Biochemist: What surface does this antibody Fv cover on its target, the uncharacterized monothiol glutaredoxin ycf64 from Porphyra purpurea?

The target: MDIETKKVIEQILDNNKIVLFMKGSKLMPMCGFSNTAIQILNTLNTDYFTYDILENENIRQAIKEHSSWPTIPQLYINREFVGGADIMLELFEQGELQAQVETLLAA

The starting design: VH: QVQLVQSGAEVKKPGASVKVSCKASGYTGPVDLDHWVRQAPGQGLEWMGWIFPRYGVANYAQKVQGRVTMTADTSTSTAYMDLRSLRSDDTAVYYCARYDIDDKGFVWGQGTTVTVSS VL: DIVMTQTPLSLSVTPGQPASISCKSSQSLDDGDGDTYLYWYLQKPGQPPQLLIYEVSNRASGVPDRFSGSGSGTDFTLKISRVEAEDVGIYYCMQLEDTTLTFGQGTKVEIK

The two are predicted to dock like this:
Amino acid sequence: MDIETKKVIEQILDNNKIVLFMKGSKLMPMCGFSNTAIQILNTLNTDYFTYDILENENIRQAIKEHSSWPTIPQLYINREFVGGADIMLELFEQGELQAQVETLLAA
Amino acid sequence: QVQLVQSGAEVKKPGASVKVSCKASGYTGPVDLDHWVRQAPGQGLEWMGWIFPRYGVANYAQKVQGRVTMTADTSTSTAYMDLRSLRSDDTAVYYCARYDIDDKGFVWGQGTTVTVSS
Amino acid sequence: DIVMTQTPLSLSVTPGQPASISCKSSQSLDDGDGDTYLYWYLQKPGQPPQLLIYEVSNRASGVPDRFSGSGSGTDFTLKISRVEAEDVGIYYCMQLEDTTLTFGQGTKVEIK
């Protein structure tokens, strides 16, 4: 990962408490997993930032190295990689994702 | 580099349970799912599920749902797969696996042979 | 659930001859956005699976260039340009669906 690409990722994570790196946008997700991630986040009724990795191949590859995880989407809360669509769904079903968002909003 | 070391071979009777361990050394990232995959003699590979140690949450394949419990002890970097109500068709080699970005794929444990015989 | 179907299930090859293994998925592994998490593994007797090809066509470190992967959508192929004695074993295609692993049935390659 080159230094400029790393800086962009760090800026996104520094400026936003909830970040989803995804394929497409909030209004037009471009894959089923990215759509699932959006649906879960919309149910939480909170602000979140999305980055469409299809617009920048360097970011697309670098975020996989940053998280040590090969697939998109990727959810970050307080700079920490939480997981992709399957993990988000499991955490949501168990109430864990809701608890993390509640903690974030109380701060 | 990540290494996964599993517990030794087990011989069980039908109706018993077995608990296989998988100890990891090294770091694979903040999302380090421990996958379990089994292989019956002369058969293909069958995914059983994963455990996410940080949250203690697991996801199980439909075929083993209700008979399997996956757990982890983060203080020892060890994952466990507990399979209950054993049947003869549970005879298999059981593998744990983790994704490793440097290897571009899964790192596998050496396998644990579980034999269920009446 | 995605089903991965390999053909043939068994292949007997004269040393030095090519081999080709097909893997077909029940659904597209590429949602039209360019990422395809399709892998090929070789399992030698008594050993865990070893990675040959990651993401359709990329050779894993240390894998000889006689192995090549190709395909898209639902149809994928592993080719061995010249089969050697050390290539015997069972070949699996595998897909990663976010966190779920799905394997083909395996293709046994043996020397004739």
């Amino acid at each position: 990962m080159d230094i400029e690409t790393k800086k962009v990722i760090e800026q996104i994570l520094d400026n936003n408490k909830i970040v989803l790196f995804m394929k497409g946008s909030k209004l037009m997700p471009m894959c089923g997993f990215s759509n699932t991630a959006i649906q879960i986040l919309n149910t939480l009724n909170t602000d979140y930032f999305t980055y469409d990795i299809l617009e920048n191949e360097n970011i697309r590859q670098a975020i996989k190295e940053h998280s040590s995880w090969p697939t998109i989407p990727q959810l970050y809360i307080n700079r920490e990689f939480v997981g992709g669509a399957d993990i988000m769904l499991e955490l949501f079903e168990q109430g864990e994702l809701q608890a993390q968002v509640e903690t974030l909003l109380a701060a | 580099q990540v290494q996964l070391v599993q517990s030794g071979a087990e011989v069980k009777k039908p109706g018993a349970s077995v608990k296989v361990s998988c100890k990891a050394s090294g770091y694979t990232g903040p999302v380090d799912l421990d996958h379990w995959v089994r292989q019956a003699p002369g058969q293909g590979l069958e995914w059983m599920g994963w455990i996410f140690p940080r949250y203690g949450v697991a996801n199980y394949a439909q075929k083993v749902q209700g008979r399997v419990t996956m757990t982890a002890d983060t203080s020892t970097s060890t994952a466990y797969m507990d399979l209950r109500s054993l049947r003869s068709d549970d005879t298999a080699v059981y593998y744990c696996a983790r994704y490793d970005i440097d290897d571009k794929g899964f790192v596998w444990g050496q396998g644990t042979t579980v034999t269920v015989s009446s | 659930d995605i089903v991965m179907t390999q053909t043939p299930l068994s292949l007997s090859v004269t040393p030095g001859q090519p081999a080709s293994i097909s893997c077909k998925s029940s659904q597209s592994l590429d949602d039209g956005d360019g990422d395809t998490y399709l892998y090929w593994y070789l399992q030698k007797p008594g050993q865990p699976p070893q990675l040959l090809i990651y993401e359709v066509s990329n050779r894993a470190s240390g894998v000889p260039d006689r192995f090549s992967g190709s395909g898209s959508g639902t149809d994928f192929t592993l080719k061995i340009s010249r089969v050697e004695a050390e290539d015997v074993g069972i070949y699996y295609c595998m897909q990663l669906e976010d966190t779920t692993l799905t394997f083909g049935q395996g293709t046994k390659v043996e020397i004739k």

Structural biologist: It covers a hydrophobic patch around Trp69, Pro70, Phe81 and Ile87, bordered by charged residues such as Lys23, Arg60, Lys64 and Asp86. Target residues have no prefix, H: and L: mark the binder's heavy and light chains, and numbering is sequential along each chain. However plausible, these structures and binding effects are computed, not measured.

Biochemist: Does H:F106Y hurt or help predicted binding?

Structural biologist: It helps, and this variant becomes the template for further swaps. Neither ring at this CDR-H3 position keeps hold of the target. Elsewhere, H:Asn59 meets Glu90 and H:Arg54 loses its hydrogen bond to the Phe81 backbone, which leaves the gain without a clear explanation.

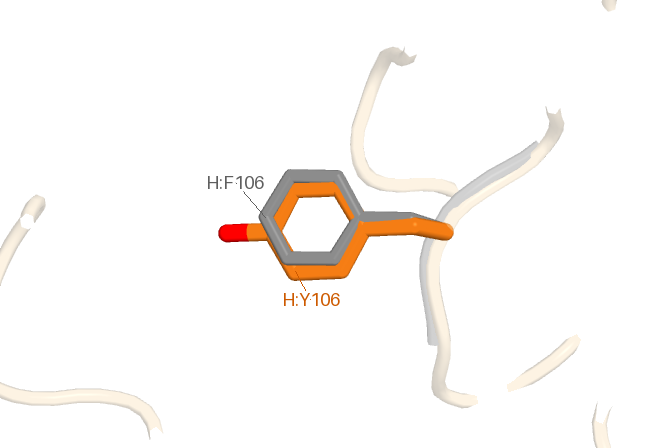
H:F106Y, with the old side chain gray and the new orange; target residues, blue in close-ups, are too distant to appear. These views use one predicted model apiece and draw its polar contacts as dashes; the text goes by what most predictions agree on, which may be fewer bonds.

Biochemist: True or false: H:Y99V would boost predicted affinity.

Structural biologist: False; it falls sharply, so the template stays. In CDR-H3, H:Tyr99 rests against Pro70, whereas valine only grazes Ser68. Aromatic rings pack well against proline, and valine is probably too short to substitute.

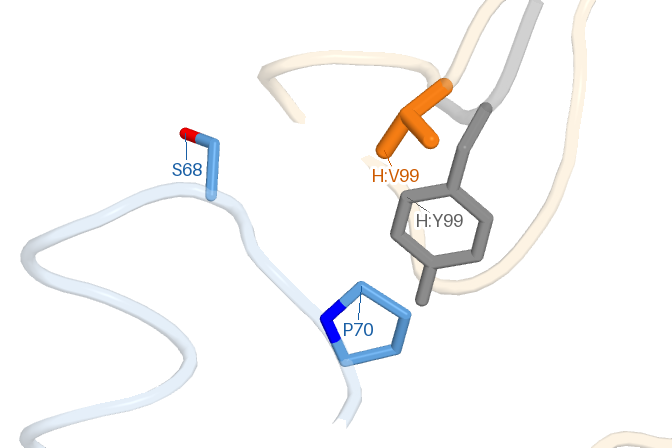
H:Y99V with target Ser68 and Pro70.

Biochemist: Your verdict on L:E97T: a help, a hindrance, or neither?

Structural biologist: A predicted hindrance, so it is dropped. Either residue at this CDR-L3 position lies against Phe33. Across the interface, H:Leu33 and H:Trp50 lose their packing with Ile87, which may contribute, but the local contacts offer no reason.

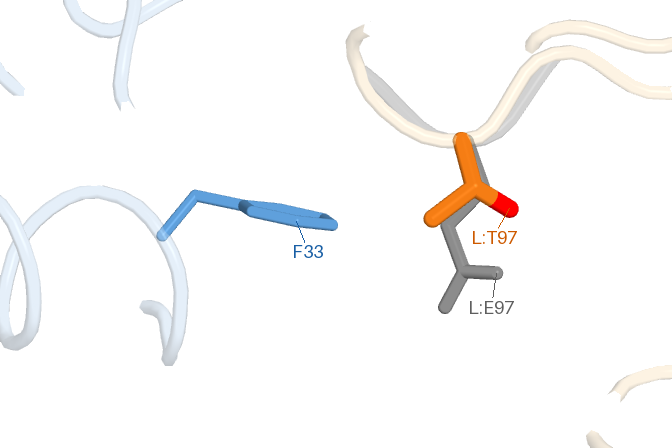
L:E97T with target Phe33.

Biochemist: Say whether H:D32H hurts or helps.

Structural biologist: It helps modelled binding slightly and joins the template. The CDR-H1 aspartate has no lasting target contact, and histidine just brushes Trp69. The benefit may be indirect: H:Phe52 now meets Trp69, H:Tyr55 meets Val82, and H:Arg54 regains its bond to Phe81, though some other packing is lost.

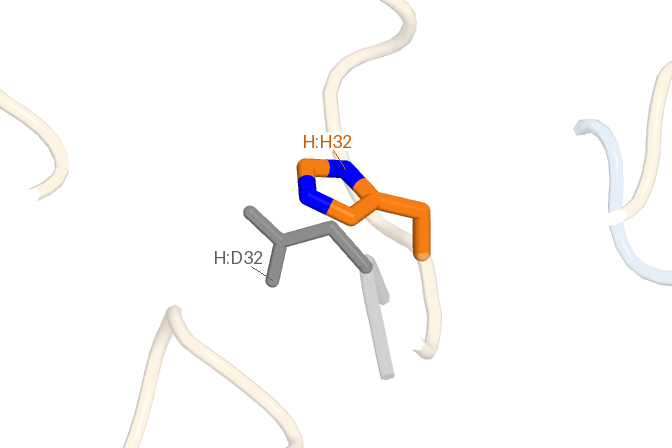
H:D32H, with no target residue near enough to draw.

Biochemist: True or false: L:G34Q would strengthen binding.

Structural biologist: False; predicted affinity stays about level, and glycine is kept. Glutamine turns a glancing CDR-L1 contact with Arg60 into packing and a hydrogen bond. However, L:Asp31 and L:Asp33 lose their salt bridges to Lys23, possibly cancelling the gain.

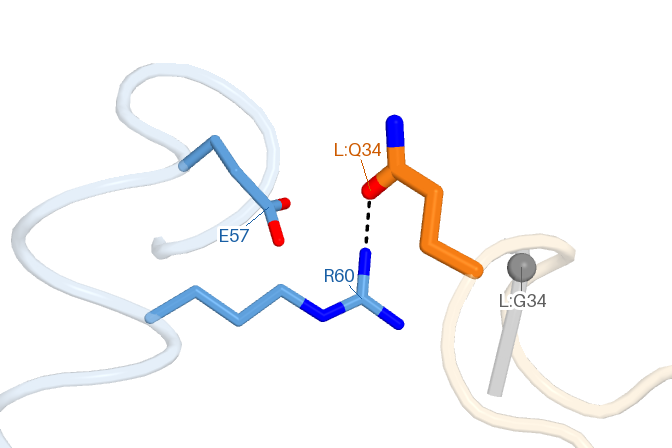
L:G34Q with target Glu57 and Arg60.

Biochemist: Is H:H32F a help, a hindrance, or neither?

Structural biologist: A hindrance to computed binding, so histidine stays. Phenylalanine gives up the light touch on Trp69, and the contacts of H:Phe52 with Trp69 and H:Tyr55 with Val82 disappear, although others form. Histidine's smaller, polar ring may position its neighbours better.

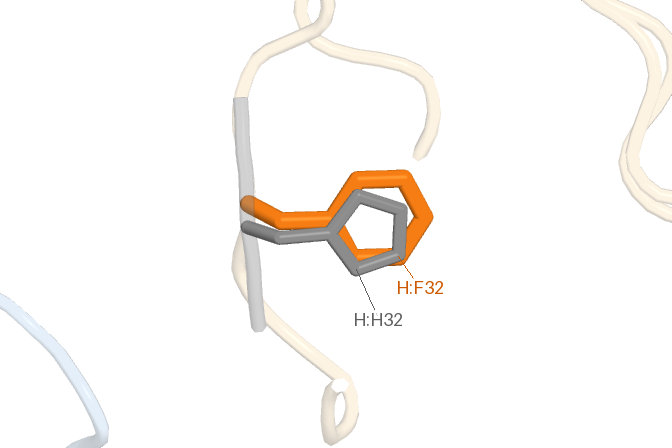
H:H32F, with no target residue within drawing range.

Biochemist: Does H:Y99E hurt or help?

Structural biologist: It hurts predicted binding badly and is set aside. Glutamate scarcely reaches Pro70, where tyrosine packs. Replacing a broad ring with a charge probably suits this nonpolar spot poorly.

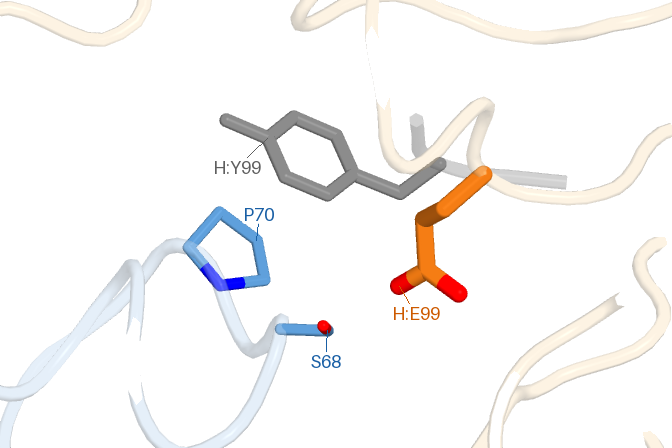
H:Y99E with target Ser68 and Pro70.

Biochemist: True or false: H:F52Y/H:V57I/L:Y37L would raise affinity.

Structural biologist: True, predicted affinity rises, and all three enter the template. In CDR-H2, H:Tyr52 keeps Ile87 and hydrogen-bonds to the Val82 backbone, which phenylalanine's side chain cannot do, though it leaves Trp69. The larger H:Ile57 reaches Ile87 and Glu90 as well as Leu91. In CDR-L1, L:Leu37 forfeits tyrosine's hydrogen bonds to Lys64 and the Pro70 backbone, and only skims Pro70 and Thr71. The heavy-chain gains may outweigh that loss, but this variant cannot separate the swaps.

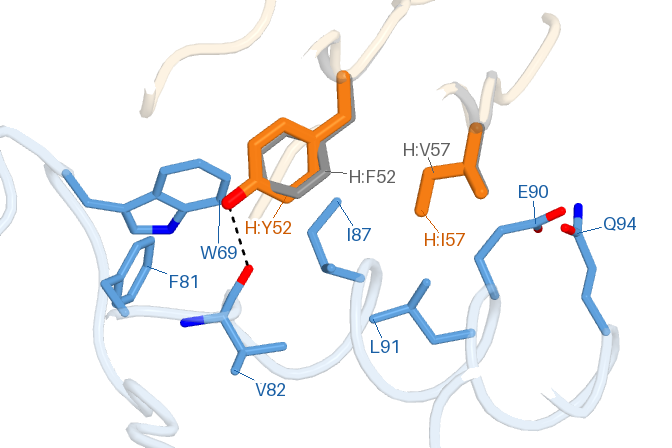
H:F52Y/H:V57I with target residues including Val82, Ile87, Glu90 and Leu91.

Biochemist: What is your verdict on L:E97D?

Structural biologist: Neither help nor hindrance in the prediction, so glutamate remains. Aspartate preserves both the Phe33 contact and the negative charge. Since threonine fares worse, charge might matter more than length here, although no salt bridge accounts for it.

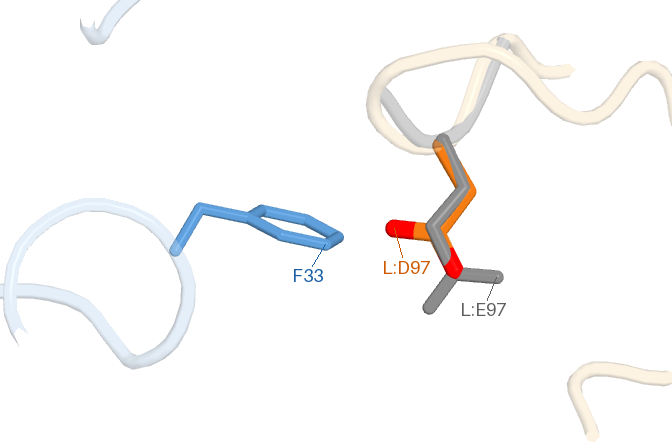
L:E97D with target Phe33.

Biochemist: Say whether H:V31F hurts or helps.

Structural biologist: Neither; modelled binding is similar, and the template stands. Valine in CDR-H1 sits against Trp69 and Phe81, while phenylalanine finds no stable contact. H:His32 seems to compensate, taking over both partners and bonding to the Ser67 backbone.

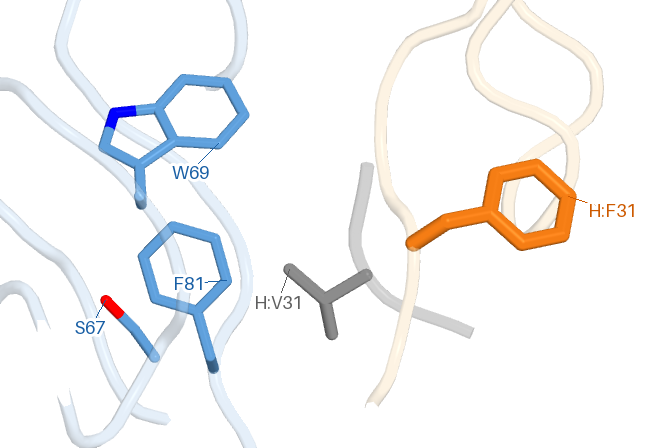
H:V31F with target Ser67, Trp69 and Phe81.

Biochemist: True or false: L:D35Q would boost affinity.

Structural biologist: False; expected affinity hardly moves, so aspartate stays. Its salt bridge from CDR-L1 to Lys64 becomes a hydrogen bond, and glutamine also leans on Arg60, while L:Asp33 loses its salt bridge there. It looks like an even trade.

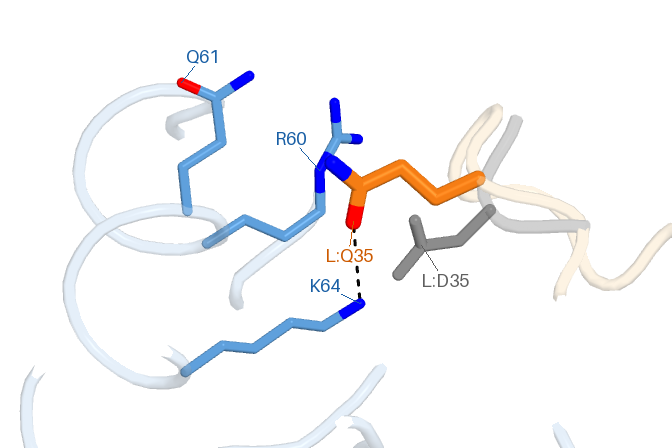
L:D35Q with target Arg60, Gln61 and Lys64.

Biochemist: Would you call H:Y52L a help, a hindrance, or neither?

Structural biologist: A predicted hindrance, and tyrosine is retained. Leucine still contacts Ile87 but cannot bond to the Val82 backbone, and H:Trp50 also slips off Ile87. This single swap suggests that tyrosine's ring, its hydroxyl, or both contribute.

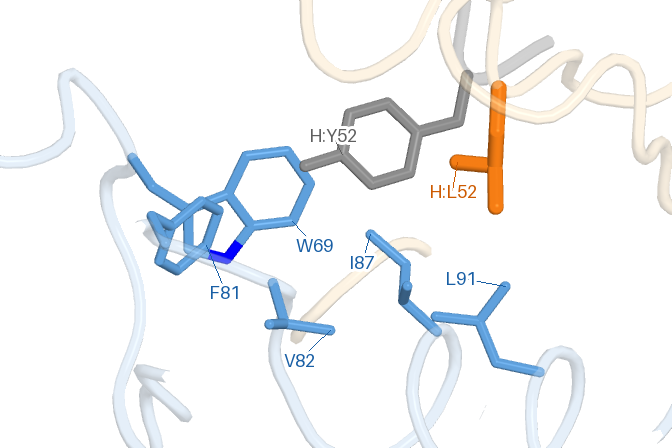
H:Y52L with target residues including Trp69, Val82 and Ile87.

Biochemist: Does H:R54Y hurt or help?

Structural biologist: Neither, as modelled, so arginine stays. Its hydrogen bond from CDR-H2 to the Phe81 backbone goes, and tyrosine makes no persistent contact. That bond may be dispensable, or offset by a new salt bridge between H:Lys104 and Glu65.

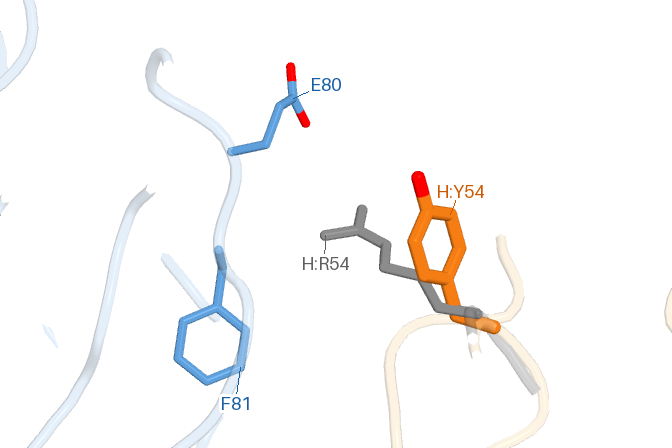
H:R54Y with target Glu80 and Phe81.

Biochemist: True or false: H:Y99L would improve affinity.

Structural biologist: False; computed affinity goes down, and the template keeps tyrosine. Leucine does pack against Pro70, which may explain why it costs less than valine or glutamate, but it apparently cannot match a flat aromatic face.

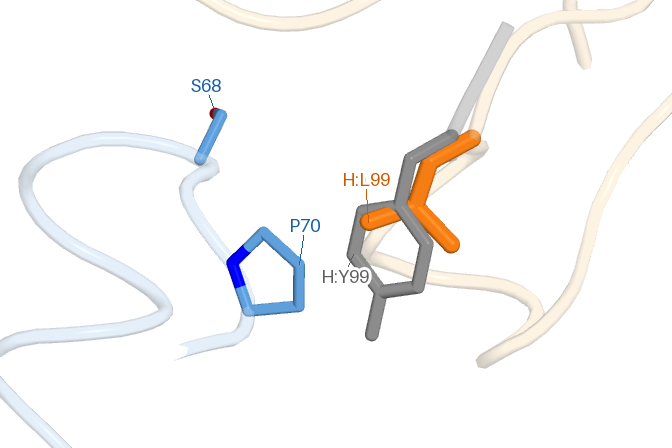
H:Y99L with target Ser68 and Pro70.

Biochemist: Your verdict on H:V31N?

Structural biologist: A slight help to predicted binding, and it is carried forward. Asparagine keeps the Phe81 contact and exchanges packing against Trp69 for a hydrogen bond to the Ser67 backbone. A small amide seems suited to this spot, where target backbone lies beside an aromatic ring.

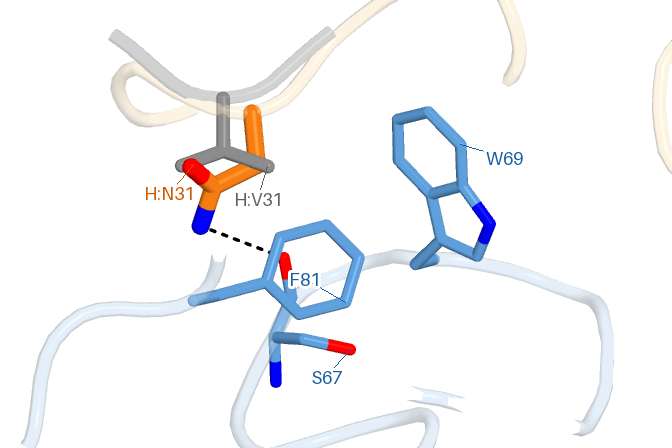
H:V31N with target Ser67, Trp69 and Phe81.

Biochemist: Which design comes out best overall?

Structural biologist: The one carrying H:V31N/H:D32H/H:F52Y/H:V57I/H:F106Y/L:Y37L. It is predicted to bind far better than the starting design, with a confidently modelled interface.

Its sequence: VH: QVQLVQSGAEVKKPGASVKVSCKASGYTGPNHLDHWVRQAPGQGLEWMGWIYPRYGIANYAQKVQGRVTMTADTSTSTAYMDLRSLRSDDTAVYYCARYDIDDKGYVWGQGTTVTVSS VL: DIVMTQTPLSLSVTPGQPASISCKSSQSLDDGDGDTLLYWYLQKPGQPPQLLIYEVSNRASGVPDRFSGSGSGTDFTLKISRVEAEDVGIYYCMQLEDTTLTFGQGTKVEIK

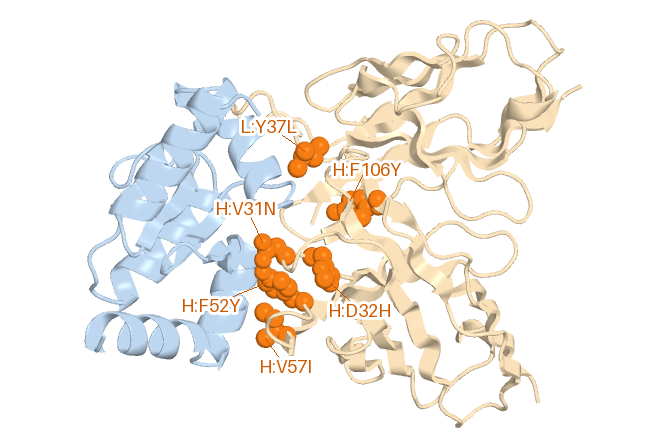
The whole final complex, with the target pale blue, the binder pale orange, and side chains that differ from the start as orange spheres.

Biochemist: So what does this target want from a binder?

Structural biologist: The predictions favor hydrophobic packing combined with hydrogen bonds to the target's backbone. The clearest preferences are aromatic: H:Tyr99 against Pro70, and H:Tyr52, which in the final model touches Trp69 and Ile87 while bonding to Val82. Polar H:Asn31 and H:His32 add a little, and H:Tyr106 seems to help indirectly. H:Trp50, H:Tyr55 and H:Ile57 cover the Ile87 and Leu91 region, L:Asp33 pairs with Lys23, and L:Asp98 and L:Thr99 hydrogen-bond around Asp86, though no variant isolates their contributions.

The predictions disfavor aliphatic or acidic replacements for H:Tyr99, leucine for H:Tyr52, phenylalanine for H:His32, and threonine for the acidic L:Glu97. At the basic rim around Arg60, new glutamine contacts come with lost salt bridges and bring no clear predicted gain.